# Fitting a minibinder to a protein adenylyltransferase

This site on protein adenylyltransferase poses a mixed chemical problem. Its helices present leucines and isoleucines, which favor burial, close to aspartates and glutamates, which are costly to take out of water. A binder has to accommodate both.

Target sequence: MKLSDIKTKSIPILKKHGIKKAAIFGSYVRGEETKESDIDLLVEFIDVKNKSLLDLIGLEQELEEFFNKKVDVITYNSIHPLLKDYILGEQEVFYEEEY

Starting minibinder, 94 residues: QNKVLNLKKVSKKDLRELVRLILKAMGYDEKIYLKAFFEEFAKYSEEQKNKIFNALVRKARKLIKLIKKVPKDKELRTIKRKLERLLKKIEEAQ

This is the structural model for those sequences.
Amino acid sequence: MKLSDIKTKSIPILKKHGIKKAAIFGSYVRGEETKESDIDLLVEFIDVKNKSLLDLIGLEQELEEFFNKKVDVITYNSIHPLLKDYILGEQEVFYEEEY
Amino acid sequence: QNKVLNLKKVSKKDLRELVRLILKAMGYDEKIYLKAFFEEFAKYSEEQKNKIFNALVRKARKLIKLIKKVPKDKELRTIKRKLERLLKKIEEAQ
């Protein structure tokens, strides 16, 4: 599955889950992906205050069902600063909703 | 590594610790979000609880890998070690 397909086909699901910003990171951004590689996404929810780890897992599960691939989703707001700095250094933003 | 694990073979204590460590690694306030997680988790069917559990295991494995890539930090390294030991215990219980 190509990176461009992941970007375009994920957007309807991201919108359904109330995502205002999404980026890809990890092996797909580096061009190092294999058939076994996870799709690694970094997201920001529109309504961050009302979103939990279970909401994040729910988004992952729908994306996994759609792509038939493992998906790992992390949020901009609720990630350890050192992990965030690493991910931001390689992210490729592909979706961002204006308020 | 990619096999589906059975939540029924995992103690409530170990599941709670798994969620706690994930929340801590992700920067959530674990004291608030751990209780909220299990209040919502209790509402799911057994089939959905098992799917959520396997998603938690995968997230723990990804966090372990991510922690290895960042500059050394005592807190993150401690979380990584605890996650590694806990996942081994969970896998051995299968």
């Amino acid at each position: 599955m190509k990176l461009s397909d992941i970007k375009t086909k994920s957007i309807p699901i991201l919108k359904k889950h109330g995502i205002k910003k999404a980026a890809i990171f990890g092996s797909y951004v580096r061009g190092e992906e294999t058939k076994e590689s996870d799709i690694d996404l970094l997201v920001e929810f529109i309504d961050v205050k009302n979103k939990s780890l279970l909401d994040l897992i729910g988004l992952e599960q729908e994306l996994e069902e759609f792509f038939n691939k493992k998906v790992d989703v992390i949020t901009y707001n609720s990630i350890h600063p050192l992990l965030k700095d690493y991910i931001l250094g390689e992210q490729e933003v592909f979706y961002e909703e204006e308020y | 590594q990619n096999k589906v694990l059975n939540l029924k073979k995992v103690s409530k204590k170990d599941l709670r610790e798994l969620v706690r460590l994930i929340l801590k690694a992700m920067g959530y306030d674990e004291k608030i979000y751990l209780k909220a997680f299990f209040e919502e988790f209790a509402k799911y069917s057994e089939e959905q609880k098992n799917k959520i559990f396997n998603a938690l295991v995968r997230k723990a494995r990804k966090l372990i890998k991510l922690i290895k890539k960042v500059p050394k930090d005592k807190e993150l390294r401690t979380i990584k070690r605890k996650l590694e030991r806990l996942l081994k215990k969970i896998e051995e219980a299968q």

All structures and changes in binding here are computed, not measured. Each design is made from the best one so far, the baseline, and compared with it. Mutations are always in the binder, and target residues are labelled as such.

## Design 1: Tyr33 to Glu

Tyr33, on helix 2, only grazes target Lys51. With glutamate there, predicted affinity rises, and this becomes the baseline. Glu33 merely brushes target Ser52, so direct contacts don't explain the gain. A negative charge may suit the nearby target lysines.

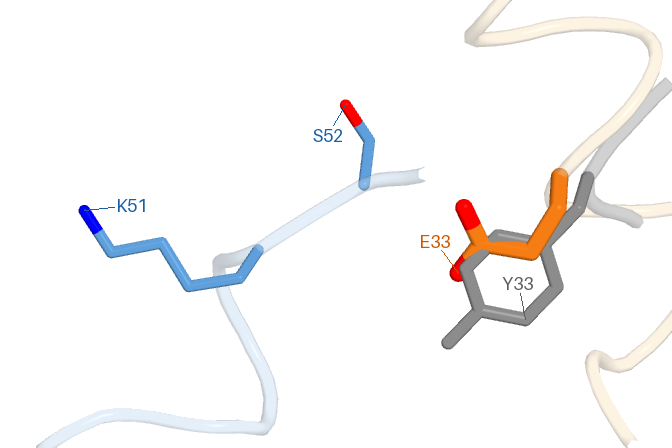
Tyr33 to Glu beside target Lys51 and Ser52, with the old side chain gray, the new one orange and target residues blue. The close-ups each come from a single predicted structure, whose polar contacts are dashed; the discussion ignores those that don't recur across predictions.

## Design 2: Glu33 to Lys, Ile52 to Leu

Glu33 lies by target Ser52, while Ile52 on helix 3 rests against target Leu54 and Ile57. The pair is expected to give a weaker binder and is dropped. Lys33 approaches target Lys49 and Lys51, and Leu52 keeps only target Leu54. Charge repulsion or a poorer hydrophobic fit could be responsible.

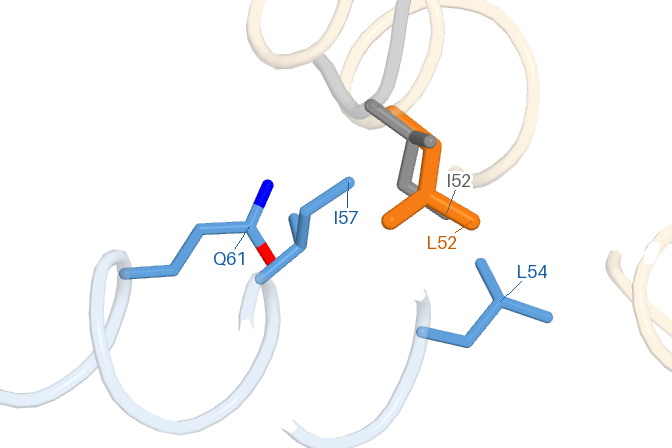
Ile52 to Leu, with target Leu54, Ile57 and Gln61.

## Design 3: Lys13 to Ala, Ile32 to Lys

Neither Lys13 on helix 1 nor Ile32 on helix 2 has a lasting target contact. Predicted binding is essentially unchanged, so the baseline stays. The replacements also sit outside the interface, and binder Asn2 loses its hydrogen bond to target Lys70 at no apparent cost.

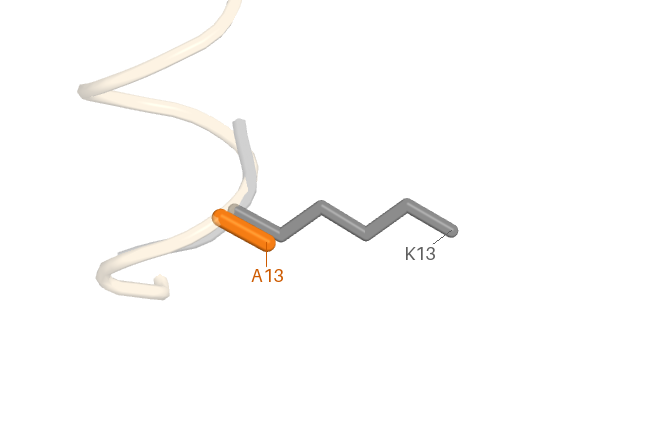
Lys13 to Ala, with no target residue close enough to draw.

## Design 4: Lys59 to Tyr

Lys59 on helix 3 touches target Leu53, forms salt bridges with target Glu60 and Asp72, and hydrogen-bonds to the backbone of target Val73. Predicted affinity falls sharply with tyrosine, so lysine stays. Tyr59 retains only the backbone bond. A bulky, neutral ring probably leaves the acids without a compensating charge.

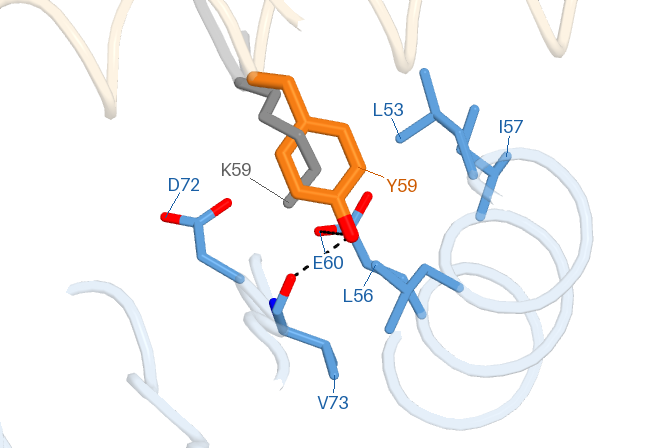
Lys59 to Tyr among target Leu53, Glu60, Asp72 and Val73.

## Design 5: Glu33 to Val, Phe37 to His

Glu33 skims target Ser52, and Phe37, a turn along helix 2, covers target Leu53 and Leu54. Predicted binding is greatly reduced, and both mutations are discarded. Val33 makes no stable contact. His37 meets target Ser52 and Leu53, bonding to the latter's backbone, but both it and binder Ile52 lose target Leu54. Poorer hydrophobic cover is a plausible cause, though removing the charge at 33 may contribute.

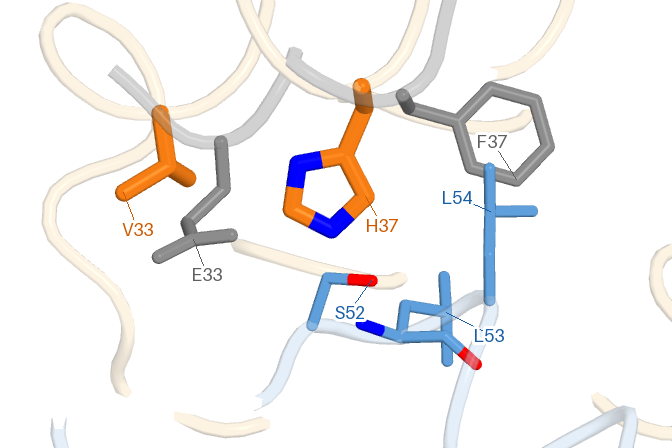
Phe37 to His and Glu33 to Val, with target Ser52, Leu53 and Leu54.

## Design 6: Leu5 to Ile

Leu5 sits in an N-terminal loop without a regular target partner. Predicted affinity holds about level, and the baseline stands. Ile5 finds no partner either, and a new contact between binder Leu56 and target Leu53 brings no evident benefit.

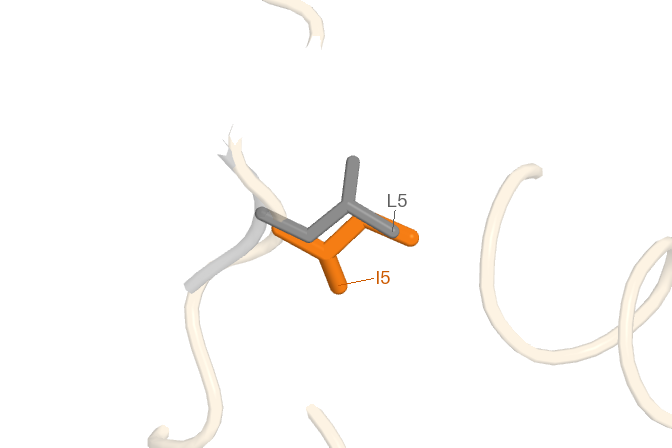
Leu5 to Ile, with no target residue within drawing distance.

## Design 7: Lys59 to His

Lys59 links target Glu60, Asp72 and the Val73 backbone. The histidine version is expected to be a weaker binder and is set aside. His59 touches and hydrogen-bonds to target Glu60 alone. Shorter and mostly neutral, it likely lacks the reach and charge to serve the whole acidic cluster.

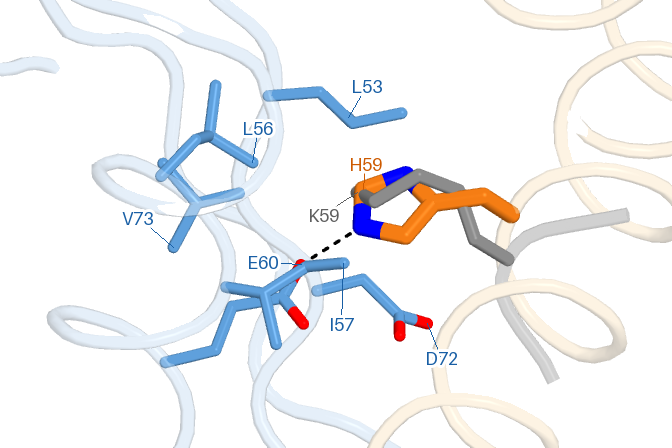
Lys59 to His, with target Glu60, Asp72 and Val73.

## Design 8: Lys62 to Val, Leu76 to Ile

Lys62 on helix 3 pairs with target Asp38 and Asp40 and leans on target Asp72. Leu76 on helix 4 nestles against target His80, Leu82 and Leu83. Predicted affinity falls, and neither mutation is kept. Val62 gives up the salt bridges, while Ile76 loses target Leu82, perhaps because it branches closer to the backbone. Either loss could matter.

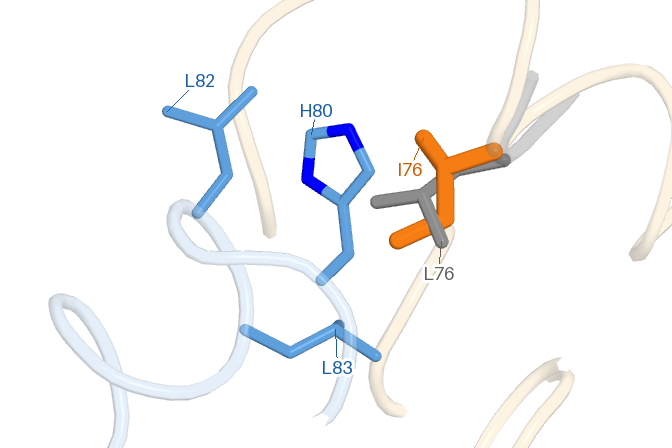
Leu76 to Ile against target His80, Leu82 and Leu83.

## Design 9: Phe41 to Asn, Leu76 to Phe

Phe41 on helix 2 just reaches target Leu54, and Leu76 meets target His80, Leu82 and Leu83. Predicted binding is reduced, leaving the baseline in place. Both replacements keep the same partners, so their own contacts offer no explanation. Elsewhere, the losses include binder Glu75's hydrogen bond to target His80. Phe76 may crowd its patch, or Asn41 may unsettle the binder's fold.

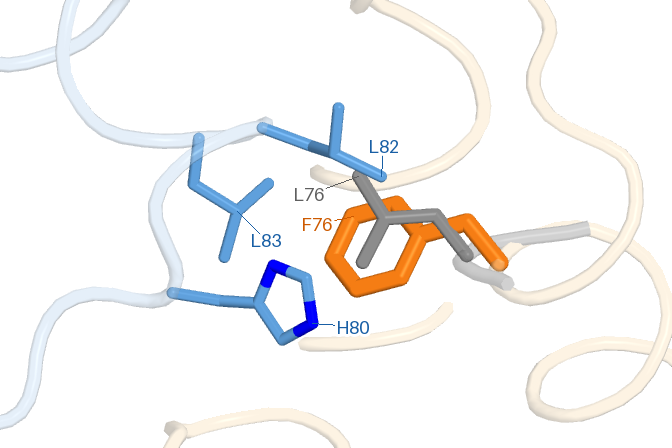
Leu76 to Phe, with target His80, Leu82 and Leu83.

## Design 10: Tyr28 to Gln, Glu75 to Tyr

Loop residue Tyr28 lightly touches target Ser52, Leu53, Leu56 and Thr75, while Glu75 on helix 4 hydrogen-bonds to target His80. This design is expected to bind more weakly and is not adopted. Gln28 shifts toward target Asn77 and Ser78, and Tyr75 rests on target His80 without the bond. The cost may come from losing either the ring at 28 or the polar interaction at 75.

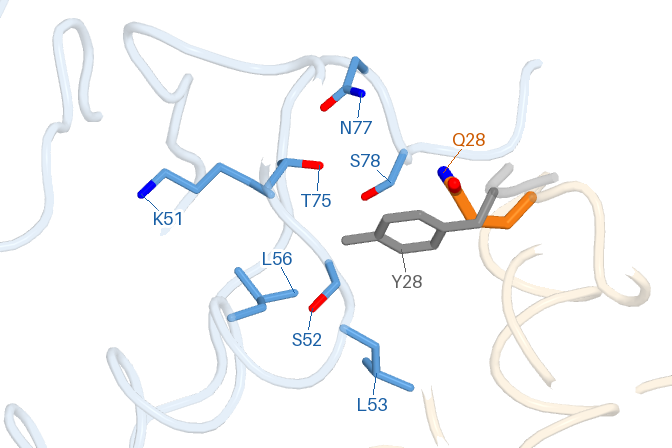
Tyr28 to Gln near target Ser52, Leu53, Thr75, Asn77 and Ser78.

## Design 11: Tyr44 to Phe, Lys62 to Met

Tyr44, in a loop, grazes target Leu54, and Lys62 forms salt bridges with target Asp38 and Asp40. There is little change in predicted affinity, so the baseline remains. Phe44 settles onto target Leu54, and Met62 lies against target Asp72 and Ile74. The salt bridges at 62 appear replaceable, possibly because new nonpolar packing offsets their loss.

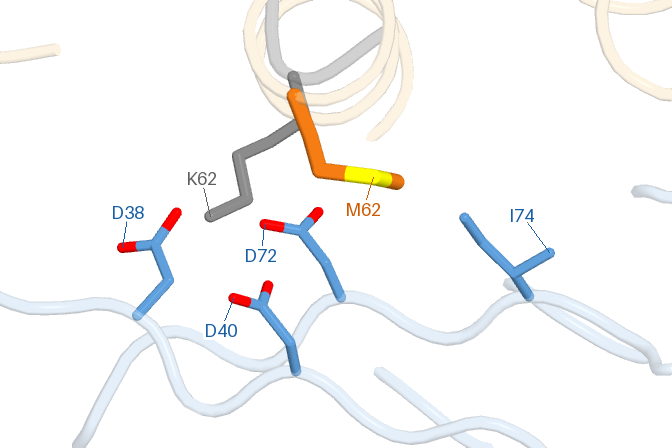
Lys62 to Met among target Asp38, Asp40, Asp72 and Ile74.

## Design 12: Ala55 to Met, Arg58 to Phe

On helix 3, Ala55 hardly reaches target Ile57. Arg58 pairs with target Glu60 and Glu64, lies along target Lys70 and bonds to the backbone of target Val71. Predicted binding is improved, and both mutations join the baseline. Met55 spreads over target Ile57, Glu60 and Gln61, while Phe58 covers target Asp38, Lys70 and Asp72. Charged residues have carbon surfaces too, and covering them may be worth more than salt bridges that compete with water. This design alone cannot assign the credit.

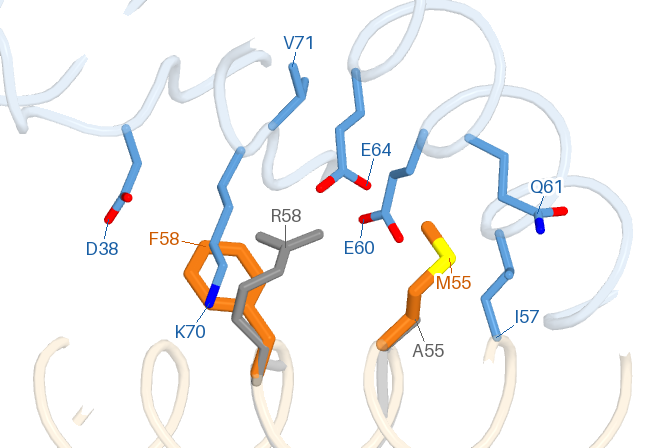
Arg58 to Phe and Ala55 to Met, with target Asp38, Ile57, Glu60, Gln61, Glu64 and Lys70.

## Design 13: Tyr28 to Trp, Leu63 to Phe

In this baseline Tyr28 rests on target Ser52, and Leu63 on helix 3 has no persistent target contact. Predicted affinity rises, so both mutations carry forward. Trp28 spans target Ser52, Leu53 and Thr75, hydrogen-bonding to the threonine, and Phe63 reaches target Ile74. Either larger side chain may help by filling open space, apparently outweighing binder Met26's lost backbone bonds to target Ser78 and Ile79.

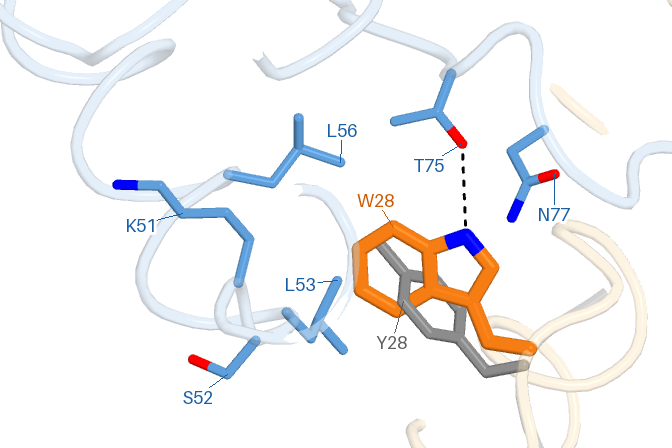
Tyr28 to Trp beside target Ser52, Leu53, Leu56 and Thr75.

## Design 14: Lys59 to Asn, Glu75 to Asp

Lys59 still engages target Glu60, Asp72 and Val73, whereas Glu75 now only brushes target His80. The result is expected to be a much weaker binder and is discarded. Asn59 manages just a hydrogen bond to target Glu60, and Asp75 falls out of contact. Given the other replacements at 59, losing lysine is the likelier cause.

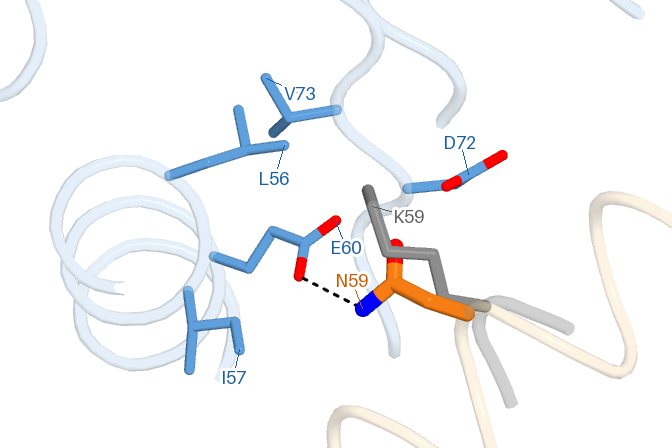
Lys59 to Asn, with target Glu60, Asp72 and Val73.

## Design 15: Phe58 to Arg, Pro71 to Gly

Phe58 covers target Asp38, Lys70 and Asp72, and loop residue Pro71 touches target Leu82. Predicted affinity drops steeply, and the baseline is retained. Arg58 forms salt bridges with target Glu64 and Asp72, but Gly71 loses contact, and binder Leu66 parts from target Leu83. Removing the ring and making the loop more flexible could both contribute.

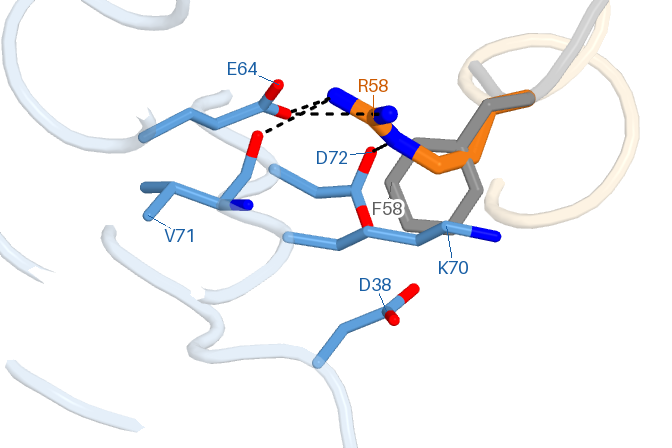
Phe58 to Arg among target Asp38, Glu64, Lys70, Val71 and Asp72.

## Design 16: Met55 to Ala

Met55 lies across target Ile57, Glu60 and Gln61. Restoring alanine leaves predicted binding about the same, and the baseline keeps methionine. Ala55 only skims target Ile57 and Gln61, so the extra packing seems to add little. That points to Phe58 as the main source of the gain in design 12.

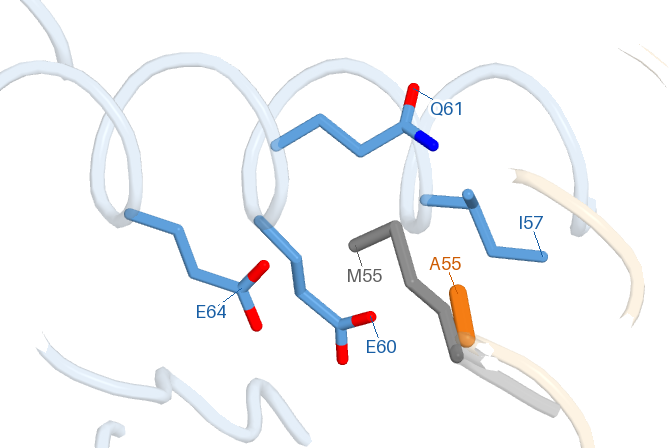
Met55 to Ala, with target Ile57, Glu60, Gln61 and Glu64.

## Design 17: Trp28 to Asn, Phe37 to Tyr

Trp28 contacts target Ser52, Leu53 and Thr75, and Phe37 covers target Leu53 and Leu54. Predicted binding is reduced, so neither mutation stays. Asn28 trades the ring's contacts for a hydrogen bond to target Ser78, while Tyr37 keeps the same partners. Losing tryptophan is the more visible explanation, though a hydroxyl beside leucines may also cost something.

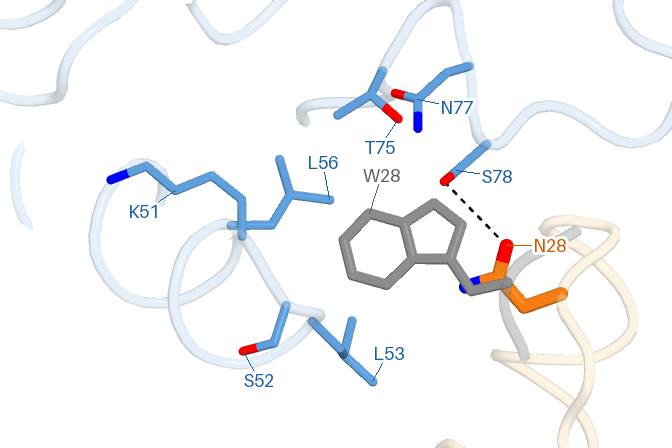
Trp28 to Asn near target Ser52, Leu53, Thr75 and Ser78.

## What this target wants from a binder

The best overall is design 13, which carries Tyr28 to Trp, Tyr33 to Glu, Ala55 to Met, Arg58 to Phe and Leu63 to Phe. It is expected to be a much stronger binder than the start, and its interface is modelled with confidence.

Final sequence: QNKVLNLKKVSKKDLRELVRLILKAMGWDEKIELKAFFEEFAKYSEEQKNKIFNMLVFKARKFIKLIKKVPKDKELRTIKRKLERLLKKIEEAQ

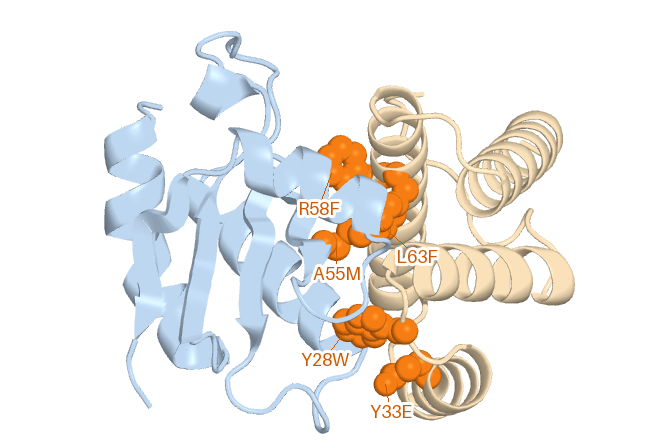
The final complex, with the target pale blue, the binder pale orange and side chains that differ from the start as orange spheres.

The predictions favor broad hydrophobic cover around a well-placed positive charge. Binder Lys59 supplies that charge between target Glu60 and Asp72, and every design replacing it has lower predicted affinity. Binder Ile22, Leu23, Met26, Phe37, Ile52 and Leu56 cover the target's Leu53, Leu54 and Ile57 patch. Binder Leu66, Val70, Pro71 and Leu76 cover the patch around target Leu82, Leu83 and Tyr86.

Around this core, the predictions favor phenylalanine at binder position 58, glutamate at 33, and tryptophan at 28 together with phenylalanine at 63. Position 55 accepts alanine or methionine, and 62 tolerates methionine, at least alongside Phe44.

They disfavor smaller polar residues at 28 and 37, reshaped side chains at 52 and 76, and glycine at 71, although each of these cautions comes from paired mutations. In these models, a new hydrogen bond or salt bridge is generally a poor trade for a well-seated aromatic ring.